# Reading a minibinder interface on 6-carboxy-5,6,7,8-tetrahydropterin synthase

A histidine stands out on a loop of our target, 6-carboxy-5,6,7,8-tetrahydropterin synthase from Acidobacteriota. Its ring offers both a flat face for packing and nitrogens for hydrogen bonding. The starting design, a 76-residue minibinder, meets this loop and the nearby target strands with three strands and several loops of its own.

Target sequence: MAVSLERVYRFSAGHLYRRPEWSDAENERQFGRCSWPPGHGHNYRLTVTVGGAVDGRTGFVVDLALLDRLVRERVVERLDHRMLQEAIPEFRADGGGKIPSGENLALWIRDELRDHLPPGVRLLAIRVGEDDDLAATWVREAGEPE

Starting binder: MRRRDRRALAKLDEALRRNRRRIREVFVIKQALLPRYPFVMVNFYDDDEHEDFYFYDVDLDELRRVVERNGLELED

The predicted pose of the binder on its target:
Amino acid sequence: MAVSLERVYRFSAGHLYRRPEWSDAENERQFGRCSWPPGHGHNYRLTVTVGGAVDGRTGFVVDLALLDRLVRERVVERLDHRMLQEAIPEFRADGGGKIPSGENLALWIRDELRDHLPPGVRLLAIRVGEDDDLAATWVREAGEPE
Amino acid sequence: MRRRDRRALAKLDEALRRNRRRIREVFVIKQALLPRYPFVMVNFYDDDEHEDFYFYDVDLDELRRVVERNGLELED
Repeated sequence: MAVSLERVYRFSAGHLYRRPEWSDAENERQFGRCSWPPGHGHNYRLTVTVGGAVDGRTGFVVDLALLDRLVRERVVERLDHRMLQEAIPEFRADGGGKIPSGENLALWIRDELRDHLPPGVRLLAIRVGEDDDLAATWVREAGEPE
Repeated sequence: MRRRDRRALAKLDEALRRNRRRIREVFVIKQALLPRYPFVMVNFYDDDEHEDFYFYDVDLDELRRVVERNGLELED
């Protein structure tokens, strides 16, 4: 694997962090303002990093139109203008109730994309930025199967 | 209409009027399982700048009218 490529996508979504089994005081202590109904809006910055050989005929690691279509259809269009804890089944109360943190979002996006990349292209990282100074990143570990 | 919602609408109207030229989009964050939307985001052309406006039970038609009289479109 010789070259990686980063592509940035944007979507706007809201989130609310609450555990129903915790008191209001415990939710406030753990999540602060992120636990305040009805939630907060963020302009998310999604960086998708892929890797592969540079094609000798085109000079590309991946067809960008294909990558963009994949990410738009499986991630951006599903989340844009939505509450994350409603848009993502695993984040719904009836789907396990995962907190819609940047960390859990990065892992969910990884799982939505990793098995749909074209042959020879591997997912290397997912970075989810929810503001200027906070991001969560999943990075593919050495030896991790595809 | 609730007193808080009237105040929130007035604040939204003022913000839209003052900032009209730098507003990229205005939309309601949708909740599929609830009868009301949780809030309105106003996004500016600066990628990281936005304002949120919160309502208890706003009439969507009234909200749309406020946005449209400022020359903007409320996105679904």

The histidine is the target's His81. All structures here are computed, and every verdict on binding comes from a prediction, with nothing measured. Each candidate makes one or more replacements in the incumbent, the best binder so far, and is compared with it.

## A32S

The binder's Ala32, in a loop, hydrogen-bonds through its backbone to the target's Glu86. With serine here, predicted binding is about the same, and the incumbent stays. Ser32 keeps the backbone bond and adds another to Glu86, which may merely substitute for a bond to water.

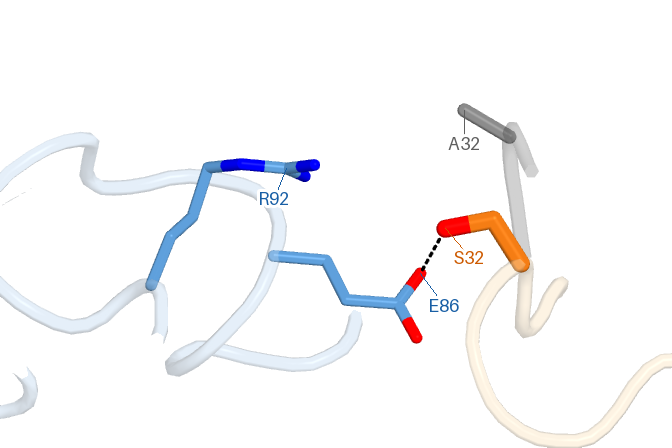
A32S near the target's Glu86 and Arg92, with the old binder laid onto the new pose; in close-ups the old side chain is gray, the new one orange and target residues blue. In every panel, a dashed line is a polar contact in that particular model; the text counts only contacts that most of the models share.

## E25Y

Glu25, on the binder's first strand, hydrogen-bonds to the target's His81. The tyrosine candidate ranks lower and is dropped. Tyr25 only grazes the target's Ser12 and Asn43, and the binder also loses a hydrogen bond to Ser12 and packing on Arg10. A carboxylate probably makes a better partner for the histidine than this bulky ring.

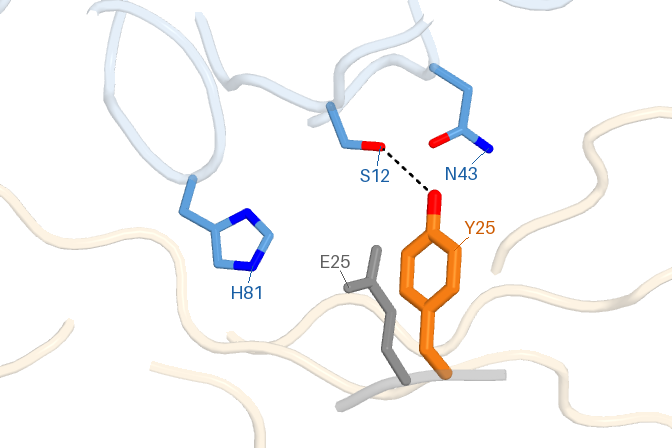
E25Y with the target's Ser12, Asn43 and His81.

## F27T

Further along that strand, the binder's Phe27 lies against the target's Ser12 and His81. Threonine makes the design less likely to bind, by the model, so phenylalanine stays. Thr27 still touches His81 but no longer Ser12, which suggests that a short side chain cannot span the two.

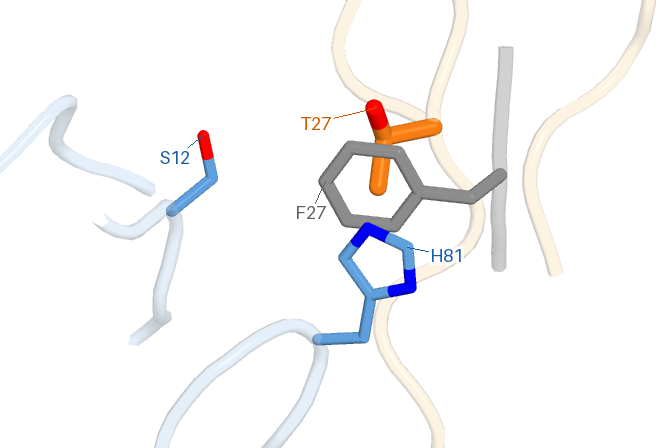
F27T with the target's Ser12 and His81.

## F27E

Now glutamate replaces the same ring between the target's Ser12 and His81. Predicted binding is far weaker, and the candidate is discarded. The model cannot place this binder reliably, so there are no new contacts to read. Putting a charge where an aromatic ring packs is plausibly costly, since a carboxylate resists losing its water.

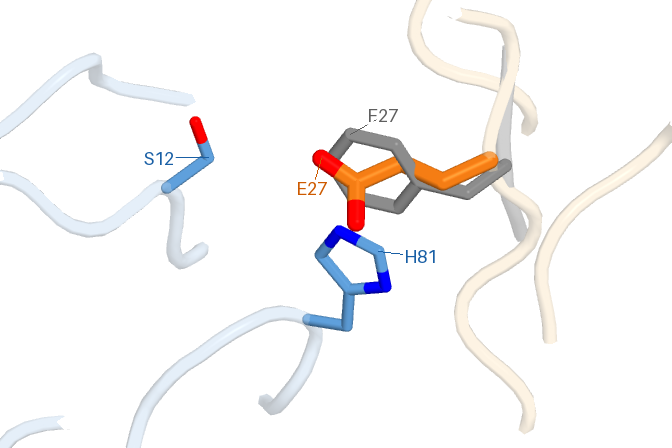
F27E laid onto the earlier design's pose, with the target's Ser12 and His81.

## F39Y and D52N

Phe39, on the binder's second strand, covers the target's Pro38 through Gly41 and its Met83. The binder's Asp52, on the third strand, hydrogen-bonds to the backbone of target Gly41.

Together these replacements rank lower, and neither is kept. Tyr39 gains a hydrogen bond to that backbone but leaves the target's Gly39 and Met83, while Asn52 scarcely reaches Gly41. Either the lost packing or the lost carboxylate could be responsible.

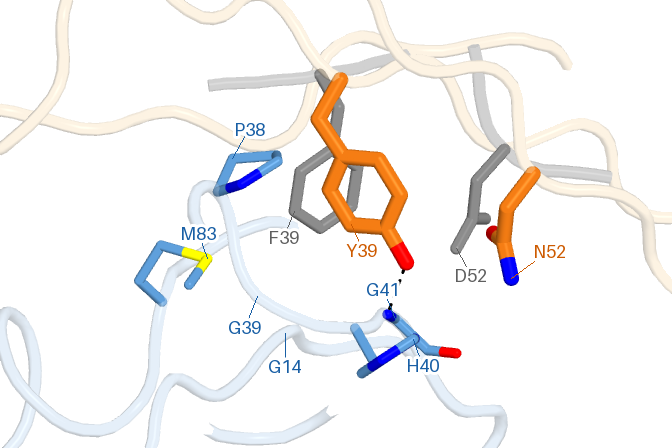
F39Y and D52N with the target's Gly14, Pro38, Gly39, His40, Gly41 and Met83.

## F27Y and D48E

The binder's Phe27 rests on the target's Ser12 and His81. Its loop residue Asp48 forms a salt bridge with the target's Arg45, close to the like charge of Asp132.

Predicted binding is weaker for the pair, so the incumbent holds. Tyr27 preserves the packing and adds a hydrogen bond to the Ser12 backbone. Glu48 keeps the salt bridge but now presses against Asp132. Repulsion between the acids may be the cost, though the two replacements cannot be separated here.

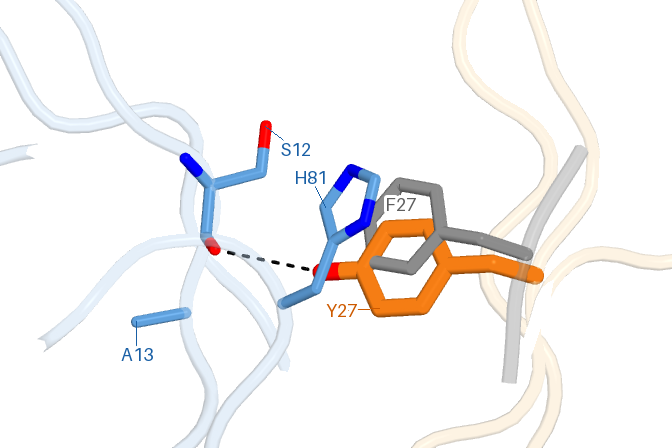
F27Y with the target's Ser12, Ala13 and His81.

## Q31E and E75R

Both positions lie in binder loops, Gln31 against the target's Met83 and Glu75 against its His81. The candidate ranks level with the incumbent and is not adopted.

Glu31 forms a salt bridge with the target's Arg82, touches Glu86 and hydrogen-bonds to the Met83 backbone. Meanwhile Arg75 only brushes His81, and the binder's Ala32 loses its bond to Glu86. Gains and losses may cancel.

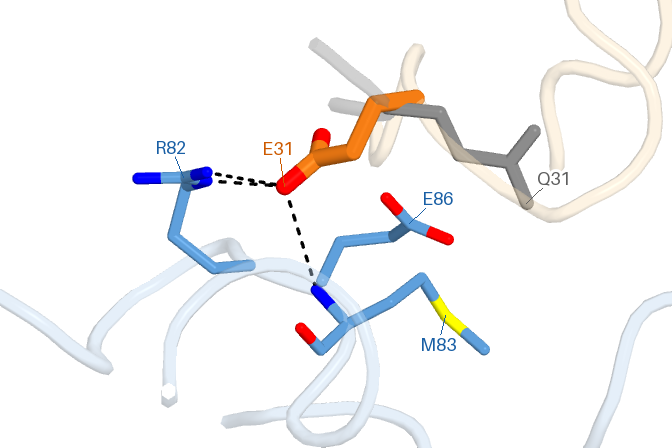
Q31E with the target's Arg82, Met83 and Glu86.

## P38G

The binder's own Pro38 is a loop residue with no lasting hold on the target. Glycine leaves predicted binding essentially unchanged, and proline is retained. Gly38 makes no stable contact either, and the extra backbone freedom seems to matter little.

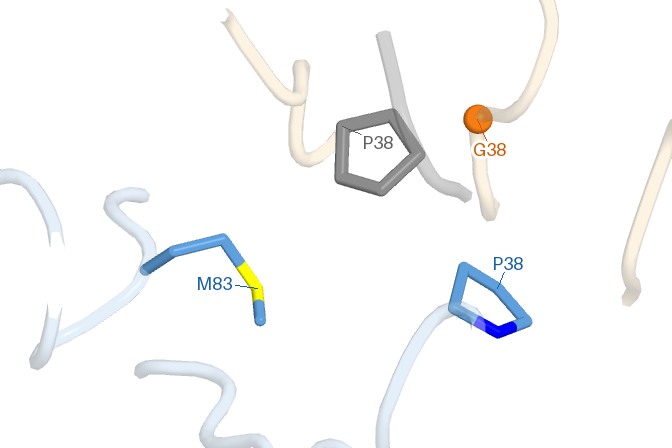
The binder's P38G with the target's Pro38 and Met83.

## K30Q and M41D

The binder's Lys30, in a loop, pairs backbone to backbone with the target's His81 and sits near the like charge of Arg82. Met41, on the binder's second strand, rests on the target's Ser12 and Gly41.

This candidate is far less likely to bind, by the model, and is rejected. No dependable pose emerges. Glutamine could in principle keep a backbone bond, so suspicion falls on the short, charged aspartate in a packing position, but neither replacement is tested alone.

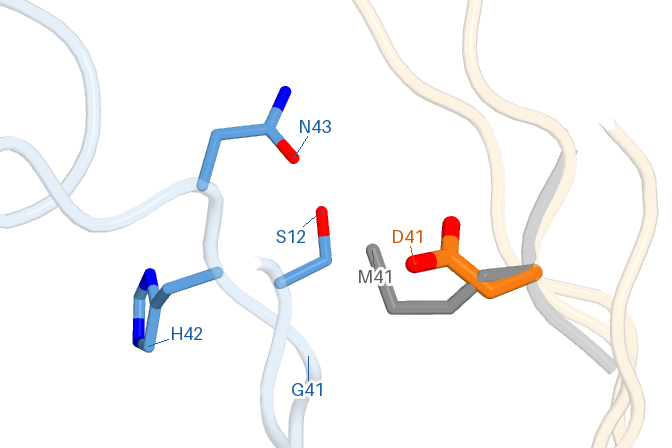
M41D with the target's Ser12, Gly41, His42 and Asn43.

## D47P and D52E

The binder's loop residue Asp47 lies against the target's Arg10, forms salt bridges with Arg10 and Arg45, and hydrogen-bonds through its backbone to Asn43. The binder's Asp52 bonds to the backbone of target Gly41.

Predicted binding is stronger, and this candidate becomes the incumbent. Pro47 still packs on Arg10, although the salt bridges are gone. Glu52 keeps the bond to Gly41 and now packs there too. Proline may steady the loop, or the longer acid may reach more comfortably; the credit belongs to the pair.

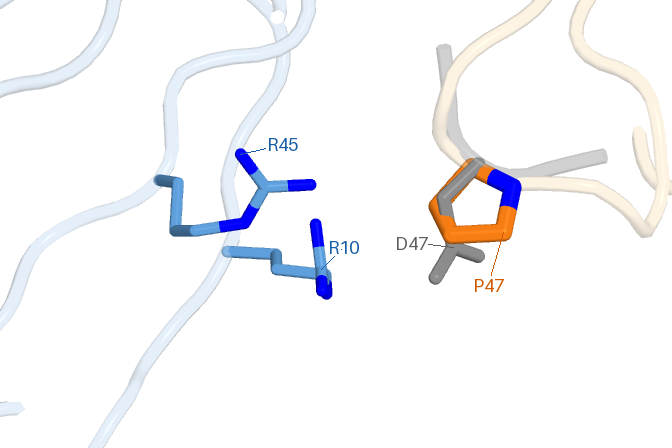
D47P with the target's Arg10 and Arg45.

## I29L

In the new incumbent, Ile29 on the first strand sits against the target's Arg82 and Met83. Leucine ranks higher and is carried forward.

Leu29 contacts His81 as well, and the binder's Gln31 gains a hydrogen bond to the target's Gln85 and packing on Glu86, though some packing elsewhere is lost. Leucine and isoleucine differ only in where they branch, so better shape fit is the likely explanation.

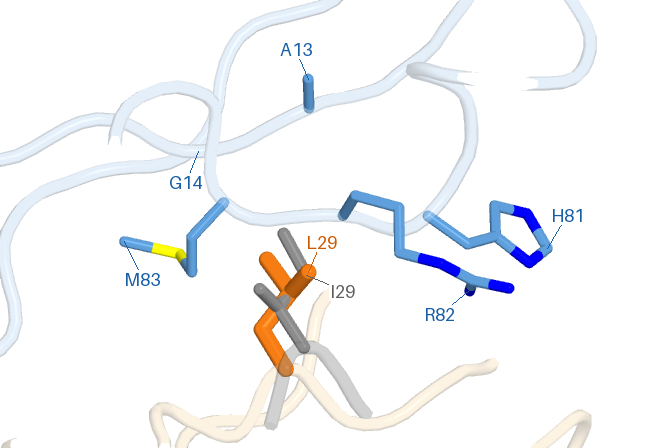
I29L with the target's Ala13, Gly14, His81, Arg82 and Met83.

## L29M and Y54Q

The binder's Leu29 lies along the target's His81, Arg82 and Met83. Tyr54, on its third strand, rests on the target's Pro38 and hydrogen-bonds to His40.

With both replaced, the design is less likely to bind, by the model, and the incumbent stands. Met29 extends to the target's Ala13 and Gly14. Gln54 still touches Pro38 but loses the His40 bond, and the binder's Gln31 lets go of the target's Pro38, Gln85 and Glu86. Aromatic rings sit well against proline, so removing the tyrosine may contribute.

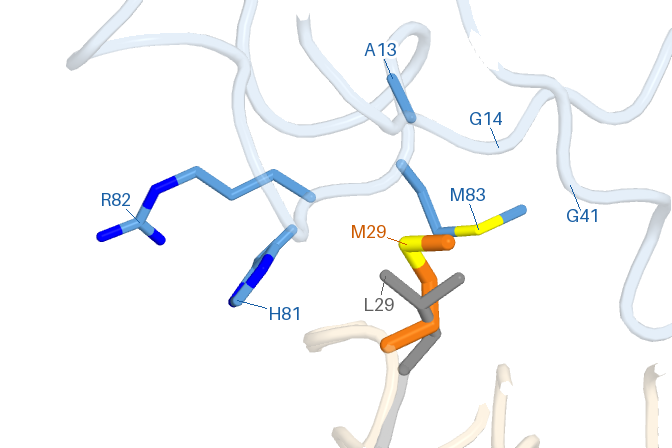
L29M with the target's Ala13, Gly14, Gly41, His81, Arg82 and Met83.

## F27Y and L29M

These first-strand neighbors share the target's His81, with Phe27 also touching Ser12, and Leu29 touching Arg82 and Met83. The ranking hardly moves, and neither replacement is taken up.

Tyr27 adds hydrogen bonds to Ser12 and Met29 reaches the target's Ala13, while the binder's Gln31 loses Gln85 and Glu86. Both replacements are tolerated in this combination. That hints that D48E and Y54Q caused the earlier declines, although the backgrounds differ.

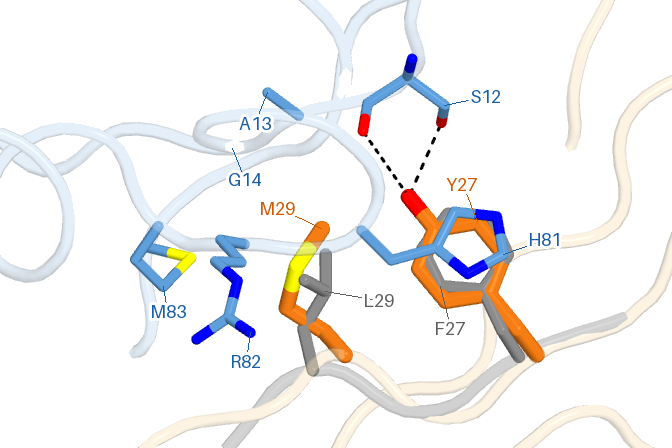
F27Y and L29M with the target's Ser12, Ala13, Gly14, His81, Arg82 and Met83.

## E75I

Near the binder's C-terminus, Glu75 leans on the target's His81. Isoleucine makes the design more likely to bind, by the model, giving a new incumbent.

Ile75 packs on the same histidine, and the binder's Glu25 now lies near the like charge of target Asp80, so the contacts alone do not explain the gain. A nonpolar side chain may simply cover the ring at less cost than a charged one.

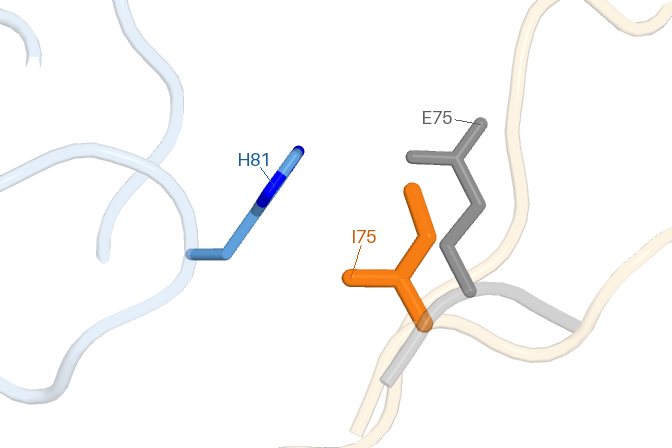
E75I with the target's His81.

## A32E and E49K

The binder's Ala32 bonds through its backbone to the target's Glu86, and its loop residue Glu49 skims the target's Asn43. Predicted binding is much as before, so the incumbent remains.

Glu32 keeps the backbone bond, packs on Glu86 and forms a salt bridge with the target's Arg92. Lys49 stays peripheral, and the binder's Leu34 slips off the target's Pro37. The neighboring acid, Glu86, may offset the new salt bridge.

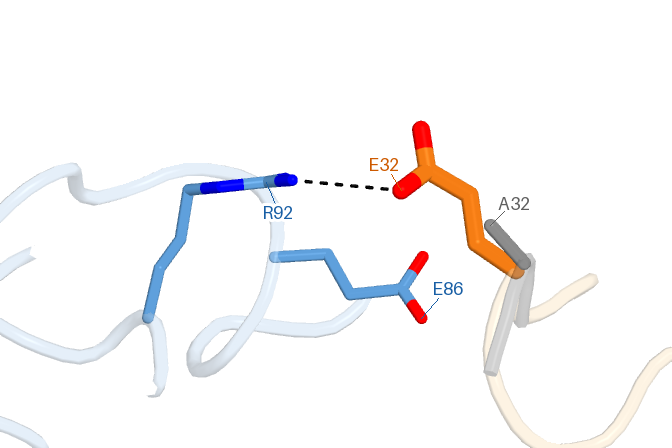
A32E with the target's Glu86 and Arg92.

## E49D

Here the binder's Glu49, only just touching the target's Asn43, is shortened to aspartate. The candidate ranks about equally and is passed over. Asp49 is just as marginal, consistent with a position that contributes little to the interface.

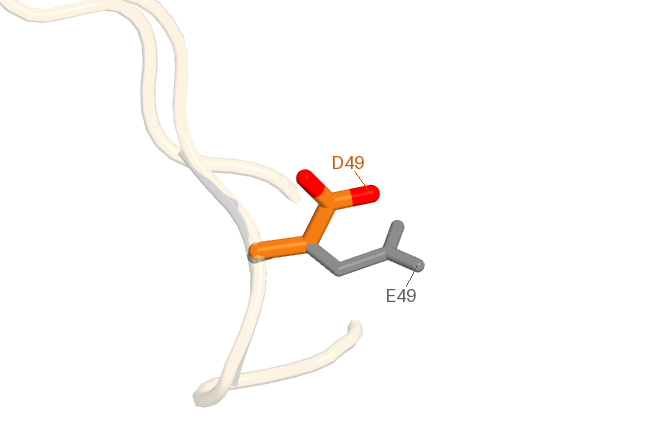
E49D, with no target residue close enough to be drawn.

## H50F

His50, on the binder's third strand, hydrogen-bonds to the backbone of the target's Gly41. With phenylalanine the design is about as likely to bind, by the model, and histidine stays. Phe50 makes only glancing contact with the target's Gly41 and Asn43. The lost bond appears dispensable, perhaps because the binder's Glu52 also engages that backbone.

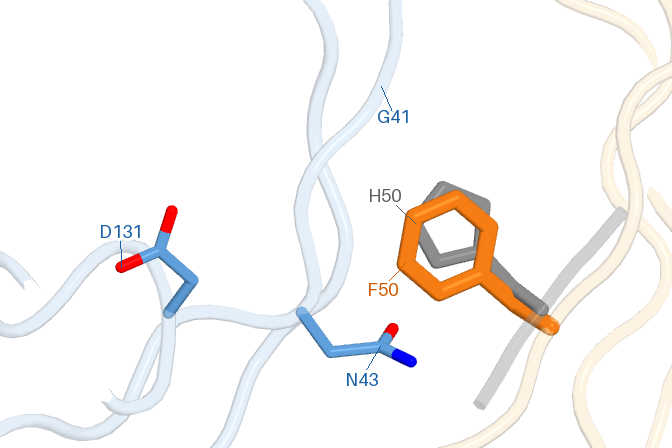
H50F with the target's Gly41, Asn43 and Asp131.

## H50Y and E52D

The binder's His50 and Glu52 both hydrogen-bond to the backbone of target Gly41, and Glu52 also packs on the target's His40. The double replacement ranks lower and is set aside.

Tyr50 keeps the backbone bond, packs on Gly41 and adds a hydrogen bond to the target's His42. Asp52 also keeps its bond but loses the His40 packing. A preference for the longer acid would fit the D47P and D52E result, though position 52 is never changed alone.

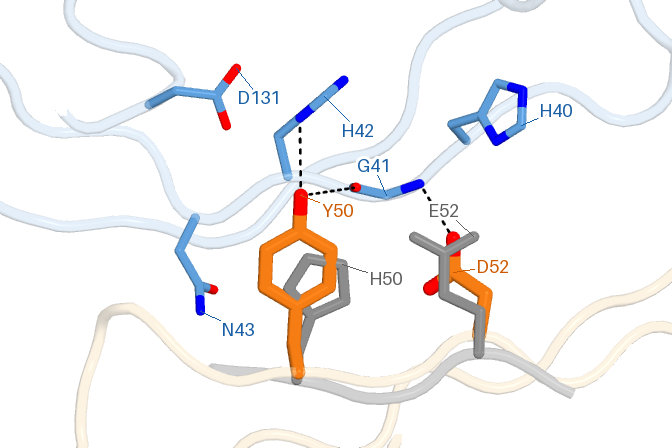
H50Y and E52D with the target's His40, Gly41, His42, Asn43 and Asp131.

## The final design

The overall best carries I29L, D47P, D52E and E75I. It ranks far higher than the starting binder, and its interface is predicted with confidence.

Final binder: MRRRDRRALAKLDEALRRNRRRIREVFVLKQALLPRYPFVMVNFYDPDEHEEFYFYDVDLDELRRVVERNGLELID

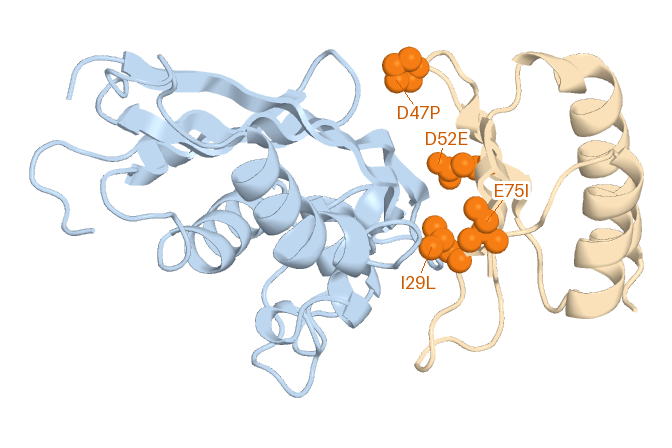
The final complex, with the target pale blue, the binder pale orange and side chains that differ from the start as orange spheres.

## What this target wants from a binder

The predictions favor close packing around the target's His81, Arg82 and Met83. That means an aromatic ring at binder position 27, spanning to the target's Ser12, leucine at 29 and nonpolar isoleucine at 75. Glutamate at 25 supplies a hydrogen bond to the histidine.

Along the target's stretch from Pro38 to His42, the favored design keeps the binder's Phe39, Met41 and Tyr54 for packing, with Glu52 reaching the Gly41 backbone. Binder Pro47 rests on the target's Arg10. The evidence for these positions comes from paired replacements and is less certain. Binder positions 32, 38, 49 and 50 each tolerate at least one alternative.

The predictions argue against a small or acidic residue at binder position 27 and tyrosine at 25. More tentatively, they disfavor aspartate at 41 and a longer acid at 48, beside the target's Asp132. Added hydrogen bonds and salt bridges repeatedly come with no predicted gain, so side-chain fit deserves attention first.